# Designing a minibinder against an ASCH domain protein

The target is an ASCH domain-containing protein from Hyphomicrobiales.

Target sequence: MLIKREILERIKCGEIKLQFRRWRRRTIRPGGTLKTAVGMLQIGAITPTSADLVTDADARDAGFADRADFLRWLDMMKPGELDRIEVSYLGEDPRIALRMDTNFDNAALAQISHALDKIDSGAYPGWSRDVLALIAERPGERAEALAEAVAMEKAAFKPRVRLLKELGLTESLDTGYRLSPRGQAVFDRIAK

Starting design, a 64-residue minibinder: DEAVVRYVRQNPGLTLDALGDIVMMYGFDAAVRRVVYNRLEKMLDQQMPYEDEILNLMEELEDQ

Folding the sequences together gives this model.
Amino acid sequence: MLIKREILERIKCGEIKLQFRRWRRRTIRPGGTLKTAVGMLQIGAITPTSADLVTDADARDAGFADRADFLRWLDMMKPGELDRIEVSYLGEDPRIALRMDTNFDNAALAQISHALDKIDSGAYPGWSRDVLALIAERPGERAEALAEAVAMEKAAFKPRVRLLKELGLTESLDTGYRLSPRGQAVFDRIAK
Amino acid sequence: DEAVVRYVRQNPGLTLDALGDIVMMYGFDAAVRRVVYNRLEKMLDQQMPYEDEILNLMEELEDQ
């Protein structure tokens, strides 16, 4: 489920409380969560409905000016069941908290080291530590330049940095990457 | 629907929001879903603060 960036900000501040979708199939469940650019959204009730049942209040809660505005939008949509979806802001992406977690003991560090060893298998042996070091030294540099510096195809480089991001060790910038606080702490402890 | 497929192919600079609108309007057409999915795969090769949003839209385009 894609929600436009401007709508995400309005959900986060509590202005928007509903989304409407007419879709071929649902990709969300009641009580589930959705990762977005503004953080985690809570999905509430998903109620099958119809255009006749949508009020001005519902339309405004979904970010439309009124029911007439909602109906103009709905007329452009693909055929399908109309769902009324309750949405709210749940909180920050849990990966943000993970990126800030620098308080780990030797057992936790061993688990992180094992995770790095596990992703290092394949065409580029030991790449994870080399890429962490490279990002530490060259924050904000383009992925193509970084890939060249470690003799890695660009197509292989970006997916590998994503694996480090899922471990909470890197952050994507508008251009390039940086180590997270957690990534810096891990790098400082394992760099030798 | 062929016109939508052609439009997507001829406009490599379409934003994620524009692709999202195309999916909402024309996503019943399997050819439209395929061309947008392929575009989103290419966008995943780019620098991303919005990778999760791309993945969220790609999930809507899957057939099963």
């Amino acid at each position: 489920m894609l929600i436009k960036r401007e709508i995400l900000e309005r959900i986060k501040c509590g202005e928007i409380k509903l989304q409407f979708r007419r879709w071929r199939r649902r990709t969300i469940r009641p009580g589930g969560t959705l990762k977005t650019a503004v953080g985690m959204l809570q999905i509430g009730a998903i109620t099958p409905t119809s255009a006749d049942l949508v009020t001005d209040a519902d339309a405004r809660d979904a970010g439309f000016a009124d029911r007439a505005d909602f109906l103009r939008w709905l007329d452009m949509m693909k055929p399908g069941e109309l769902d009324r979806i309750e949405v709210s802001y749940l909180g920050e992406d849990p990966r943000i908290a993970l990126r800030m977690d620098t308080n780990f003991d030797n057992a936790a560090l061993a688990q992180i080291s094992h995770a790095l060893d596990k992703i290092d298998s394949g065409a580029y042996p030991g790449w994870s530590r080399d890429v962490l070091a490279l990002i530490a030294e060259r924050p904000g540099e383009r992925a193509e330049a970084l890939a060249e510096a470690v003799a890695m195809e660009k197509a292989a480089f970006k997916p590998r940095v994503r694996l480090l991001k899922e471990l909470g060790l890197t952050e994507s910038l508008d251009t390039g990457y940086r180590l997270s606080p957690r990534g810096q702490a891990v790098f400082d402890r394992i760099a030798k | 629907d062929e016109a939508v497929v052609r439009y997507v192919r001829q406009n490599p600079g379409l934003t994620l929001d524009a692709l999202g609108d195309i999916v909402m309007m024309y996503g019943f057409d399997a050819a439209v879903r395929r061309v947008v999915y392929n575009r989103l795969e290419k966008m995943l090769d780019q620098q991303m603060p919005y990778e999760d949003e791309i993945l969220n839209l790609m999930e809507e385009l899957e057939d099963q």

The binder's helix 2 lies against target Leu2, Lys4 and the patch around Trp73 and Met77. Helix 3 and the loop after it reach target Lys158 and Tyr177. The acidic helix 4 runs from target Arg162, Lys165 and Arg95 toward the target's N-terminus, and the binder's tail meets target Arg24.

All structures and outcomes here come from comparing computer predictions, and none has been measured. Changes always refer to binder residues. Each trial modifies the reference, the best design so far.

## Helix 2, helix 4 and their neighbors

Q: What does Asp21Gln+Asp52Tyr do? Asp21 forms a salt bridge with target Lys4, and Asp52 with target Arg95, close to the like-charged Asp93.

A: Predicted binding is sharply reduced, and the model cannot place the binder reliably. Both changes remove a negative charge from a basic partner, a plausible cause, though their effects cannot be separated.

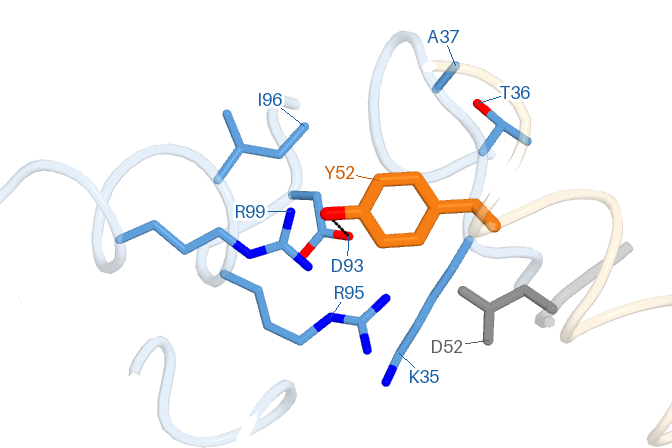
Asp52Tyr near target Asp93 and Arg95, with the old side chain gray, the new one orange and target residues blue. In every panel, a dashed line is a polar contact in that particular model; the discussion ignores those that don't recur across predictions.

Q: How does Phe28Trp+Glu51Asp+Leu57Ser fare? Phe28 rests on target Trp23, Arg24 and Lys78, Glu51 pairs with target Arg162 and Lys165, and Leu57 touches target Leu2.

A: It is strongly disfavored by the calculation, with no dependable binding position. Serine may give up hydrophobic contact with Leu2, and the larger tryptophan may fit poorly.

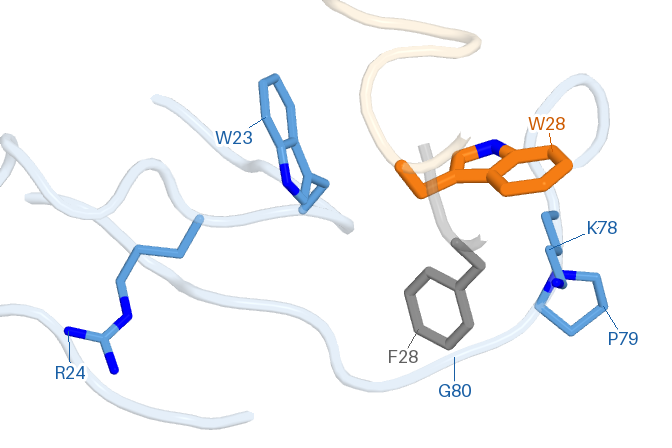
Phe28Trp beside target Trp23, Arg24 and Lys78.

Q: What about Arg33Gln+Tyr50Glu+Glu51Val? Arg33 lies against the like-charged target Arg24, Tyr50 grazes target Arg5, and Glu51 bridges to target Arg162 and Lys165.

A: Computed binding goes down steeply, leaving the arrangement uncertain. Valine cannot make Glu51's salt bridges, which may outweigh any relief of repulsion at position 33.

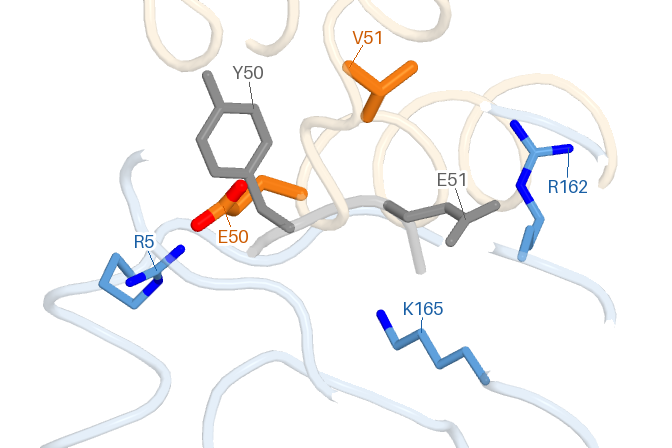
Glu51Val+Tyr50Glu overlaid on the earlier pose, near target Arg5, Arg162 and Lys165.

Q: What follows from Met25Ala+Arg33Val+Glu62Leu? Met25 contacts target Met76, Arg33 contacts target Arg24, and Glu62's backbone hydrogen-bonds to target Arg24 and Arg25.

A: The design is predicted to bind far worse and finds no convincing fit. Alanine probably loses the methionine packing, while leucine removes an acid from basic surroundings.

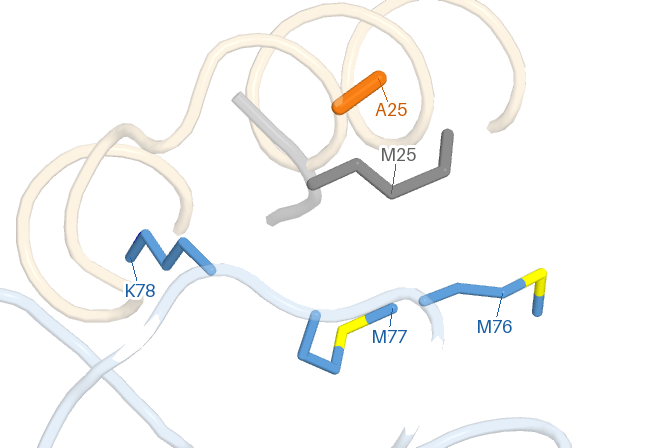
Met25Ala overlaid on the earlier pose, near target Met76, Met77 and Lys78.

Q: How does Met24Gln+Met48Asp+Asn56Gln compare? Met24 sits against target Arg21, Trp73 and Met77, and Met48 brushes target Ser172. Asn56 hydrogen-bonds to the backbone of target Met1 and Lys35.

A: Predicted binding is reduced. Gln24 keeps only Arg21, and Asp48 has no lasting partner. Gln56 retains the Lys35 bond and reaches target Leu34 but loses Met1, as does binder Glu60. A looser hold on the target's N-terminus may contribute.

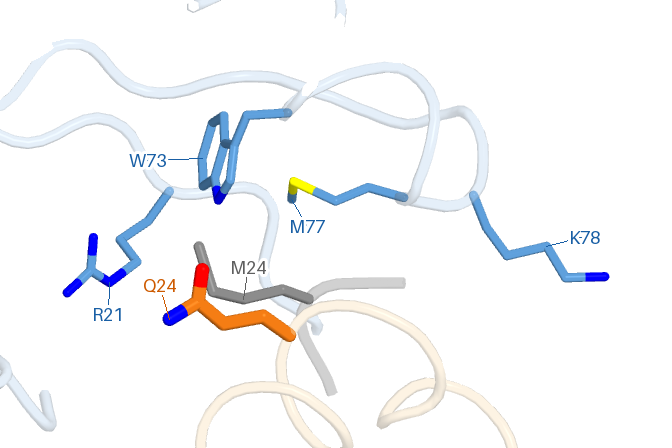
Met24Gln among target Arg21, Trp73, Met77 and Lys78.

Q: And Met24Gln+Phe28Asp+Met48Pro? Met24 and Met48 start as before, with Phe28 against target Trp23, Arg24 and Lys78.

A: This is favored by the calculation and becomes the reference. Gln24 touches target Arg21 and Met77 and forms a backbone-to-backbone hydrogen bond with target Lys78. Asp28 lies against that lysine, where its charge may help. Pro48 makes no steady contact but may stiffen its loop. Met24Gln also appeared in the previous trial, so its companions evidently matter.

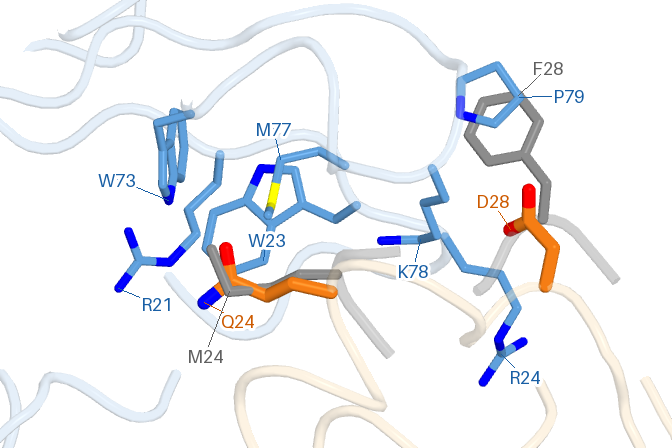
Met24Gln+Phe28Asp near target Arg21, Met77 and Lys78.

## Helix 3 and the following loop

Q: What does Leu44Glu+Pro49Arg do? Leu44 meets target Lys158 only through its backbone, and Pro49 has no regular partner.

A: Computed binding goes up, and both changes join the reference. Glu44 forms salt bridges with target Lys158 and Arg162. Arg49 pairs with target Asp174 and bonds backbone to backbone with target Leu173. Binder Asp45 and Pro48 gain packing, although Asp45 and Gln47 lose hydrogen bonds. Matching the local charges probably helps, but neither change is tested alone.

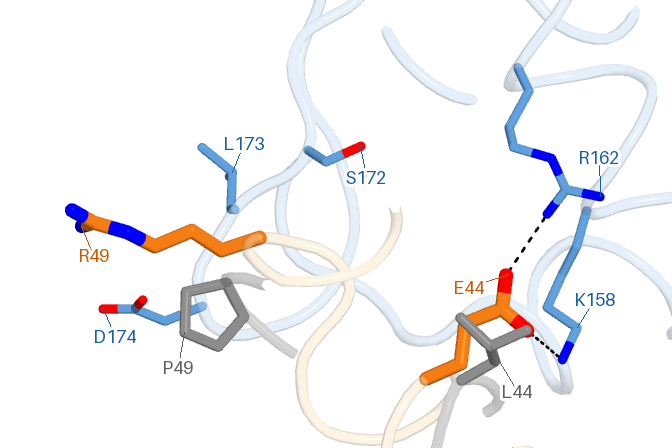
Leu44Glu+Pro49Arg facing target Lys158, Arg162, Leu173 and Asp174.

## Charged contacts and the tail

Q: What happens with Gln24Glu+Glu51Asp? Gln24 touches target Arg21, Met77 and Lys78. Glu51 now leans on target Arg162 and bonds to Lys165 and Ser172.

A: Predicted binding is essentially unchanged, so the reference stays. Glu24 gains a salt bridge with Arg21. The shorter Asp51 keeps Lys165 and Ser172 but loses Arg162, and binder Asp52 comes near the like-charged target Glu166. Gains and losses may cancel.

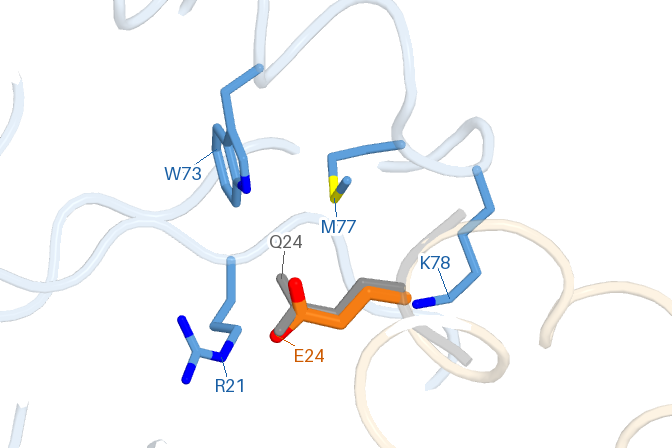
Gln24Glu beside target Arg21, Met77 and Lys78.

Q: How does Tyr50Leu+Leu61Ile+Asp63Ala fare? Tyr50 has no steady contact, Leu61 skims target Arg24, and Asp63 forms a salt bridge with it.

A: Computed binding stays about level, and the changes are not kept. Leu50 and Ile61 have no consistent partners. Ala63 trades the salt bridge for packing and a backbone hydrogen bond with target Arg25, while binder Arg33 leaves target Arg24. The tail seems able to settle in more than one way.

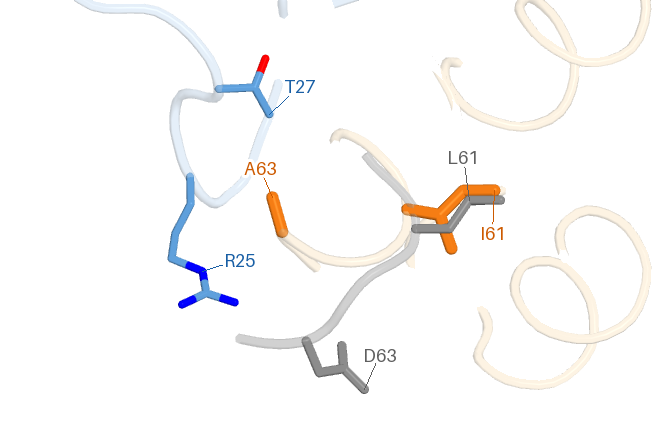
Asp63Ala+Leu61Ile near target Arg25 and Thr27, with the old binder overlaid on the new pose.

## Along helix 4 and the loop before it

Q: What comes of Glu44Leu+Asp52Pro+Glu60Asp? Glu44 pairs with target Lys158 and Arg162, and Asp52 with target Arg95 and Lys165. Glu60 lies on target Met1, Trp23 and Thr27 and hydrogen-bonds with Leu2 and Arg24.

A: Predicted binding is greatly reduced. Leu44 loses hold of the target, and Pro52 touches only target Thr36. Asp60 still bonds to the N-terminus and Thr27 but loses Trp23 and Arg24. The missing salt bridges probably matter, and proline may also distort helix 4.

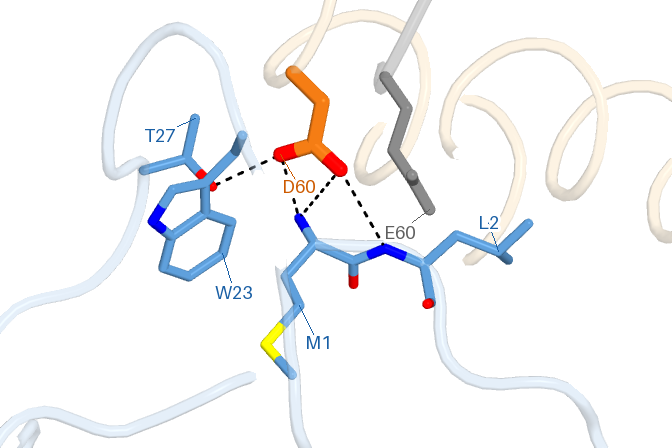
Glu60Asp among target Met1, Leu2, Trp23 and Thr27.

Q: What about Arg33Tyr+Glu53Arg+Asp63Arg? Arg33 and Asp63 both meet target Arg24, while Glu53 rests on target Ala37.

A: The calculation strongly disfavors it and yields no trustworthy complex. Turning acids into arginines near target Arg5 and Arg24 likely creates repulsion.

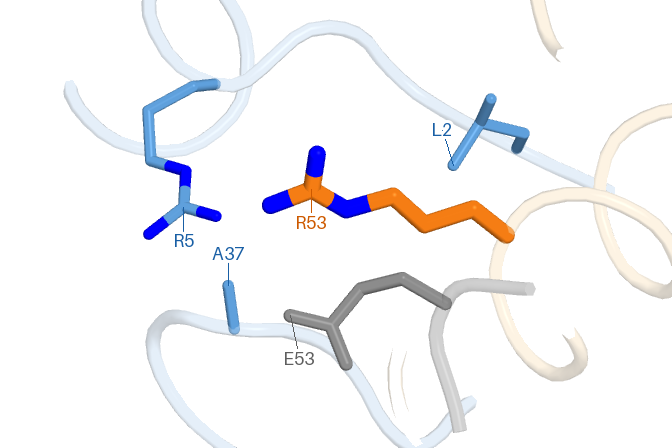
Glu53Arg overlaid on the earlier pose, near target Leu2, Arg5 and Ala37.

Q: How does Gln46Ile+Tyr50Ala+Asp52Tyr compare? Gln46 lightly touches target Asp174 and Thr175, Tyr50 has no steady partner, and Asp52 bridges to target Arg95 and Lys165.

A: It is predicted to bind much worse, with its placement unresolved. Every replacement of Asp52 so far accompanies a large drop, suggesting that its charge matters, though other changes always come with it.

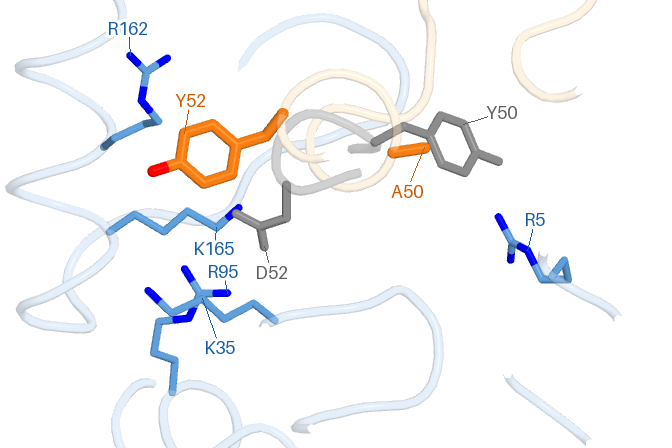
Asp52Tyr+Tyr50Ala overlaid on the earlier pose, near target Arg5, Arg95 and Lys165.

Q: What does Tyr50Lys+Glu60His do? Tyr50 makes no regular contact, whereas Glu60 nestles among target Met1, Leu2, Trp23, Arg24 and Thr27.

A: Computed binding goes down. Lys50 finds no partner. His60 keeps the packing and hydrogen-bonds to Met1 and Thr27, but loses the Leu2 and Arg24 bonds. Glutamate's reach and charge may suit this site better, and the lysine adds positive charge near a basic surface.

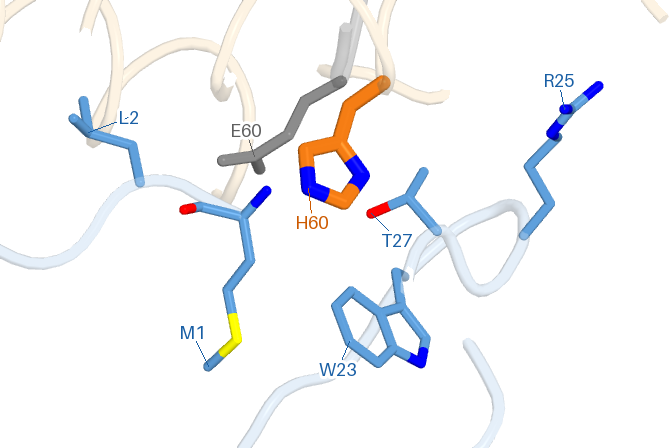
Glu60His among target Met1, Leu2, Trp23 and Thr27.

Q: What follows from Glu53Asp+Asn56Lys? Glu53 touches target Ala37, and Asn56 bonds to the backbone of target Met1 and Lys35.

A: The pair is disfavored by the calculation. Asp53 shifts to target Leu2. Lys56 lies on target Met1, Leu2 and Leu34 and keeps the Lys35 bond, but loses the bond to Met1. As with Gln56, a longer side chain may disturb that backbone pairing.

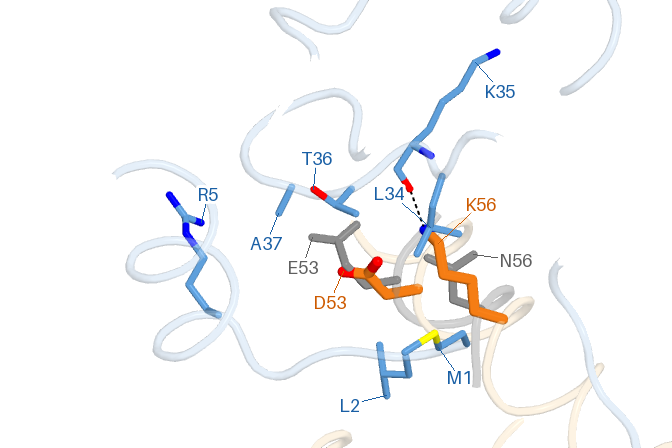
Glu53Asp+Asn56Lys near target Met1, Leu2, Leu34, Lys35 and Ala37.

Q: How does Gln46Asn+Pro48Glu+Glu51Met fare? Gln46 grazes target Asp174 and Thr175, and Pro48 rests on target Thr175, Gly176 and Tyr177. Glu51 engages target Arg162, Lys165 and Ser172.

A: Predicted binding is heavily reduced, and no reliable pose emerges. Methionine cannot form the Lys165 salt bridge, and losing proline may loosen the loop.

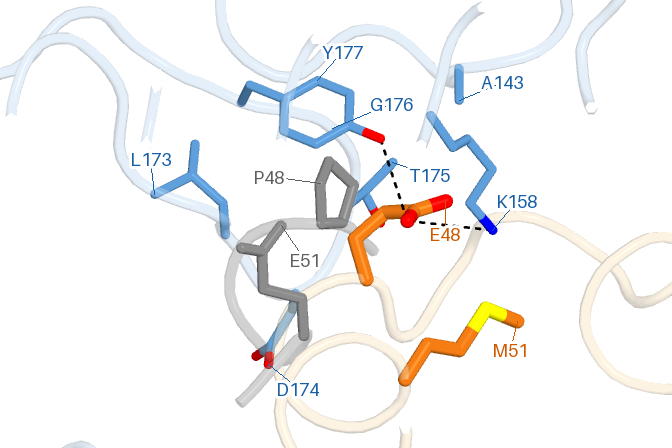
Pro48Glu+Glu51Met near target Lys158, Thr175, Gly176 and Tyr177.

## The whole interface

The best design carries Met24Gln+Phe28Asp+Leu44Glu+Met48Pro+Pro49Arg. It is predicted to bind far better than the start, with a confidently modelled interface.

Final sequence: DEAVVRYVRQNPGLTLDALGDIVQMYGDDAAVRRVVYNRLEKMEDQQPRYEDEILNLMEELEDQ

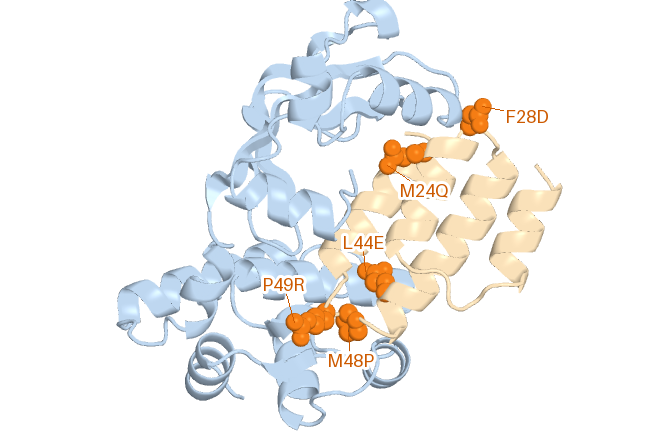
The final complex, with the target pale blue, the binder pale orange and changed side chains as orange spheres.

Because changes came in groups, individual preferences are inferences. The predictions favor acids facing this target's basic surface: binder Glu44 and Asp45 by target Lys158, Glu51 and Asp52 by target Lys165 and Arg95, and Asp21 by target Lys4. Binder Arg49 supplies the opposite charge for target Asp174, next to the compact Pro48.

At the target's N-terminus, the predictions favor binder Asn56 and Glu60 for hydrogen bonding and Leu57 for hydrophobic packing. Around target Met76 to Lys78, they favor Gln24, Met25 and Asp28. Positions 24, 61 and 63 appear to allow some variation.

They argue against removing the charge at 51 or 52, lengthening residue 56, putting proline at 52, and placing new arginines opposite the target's own.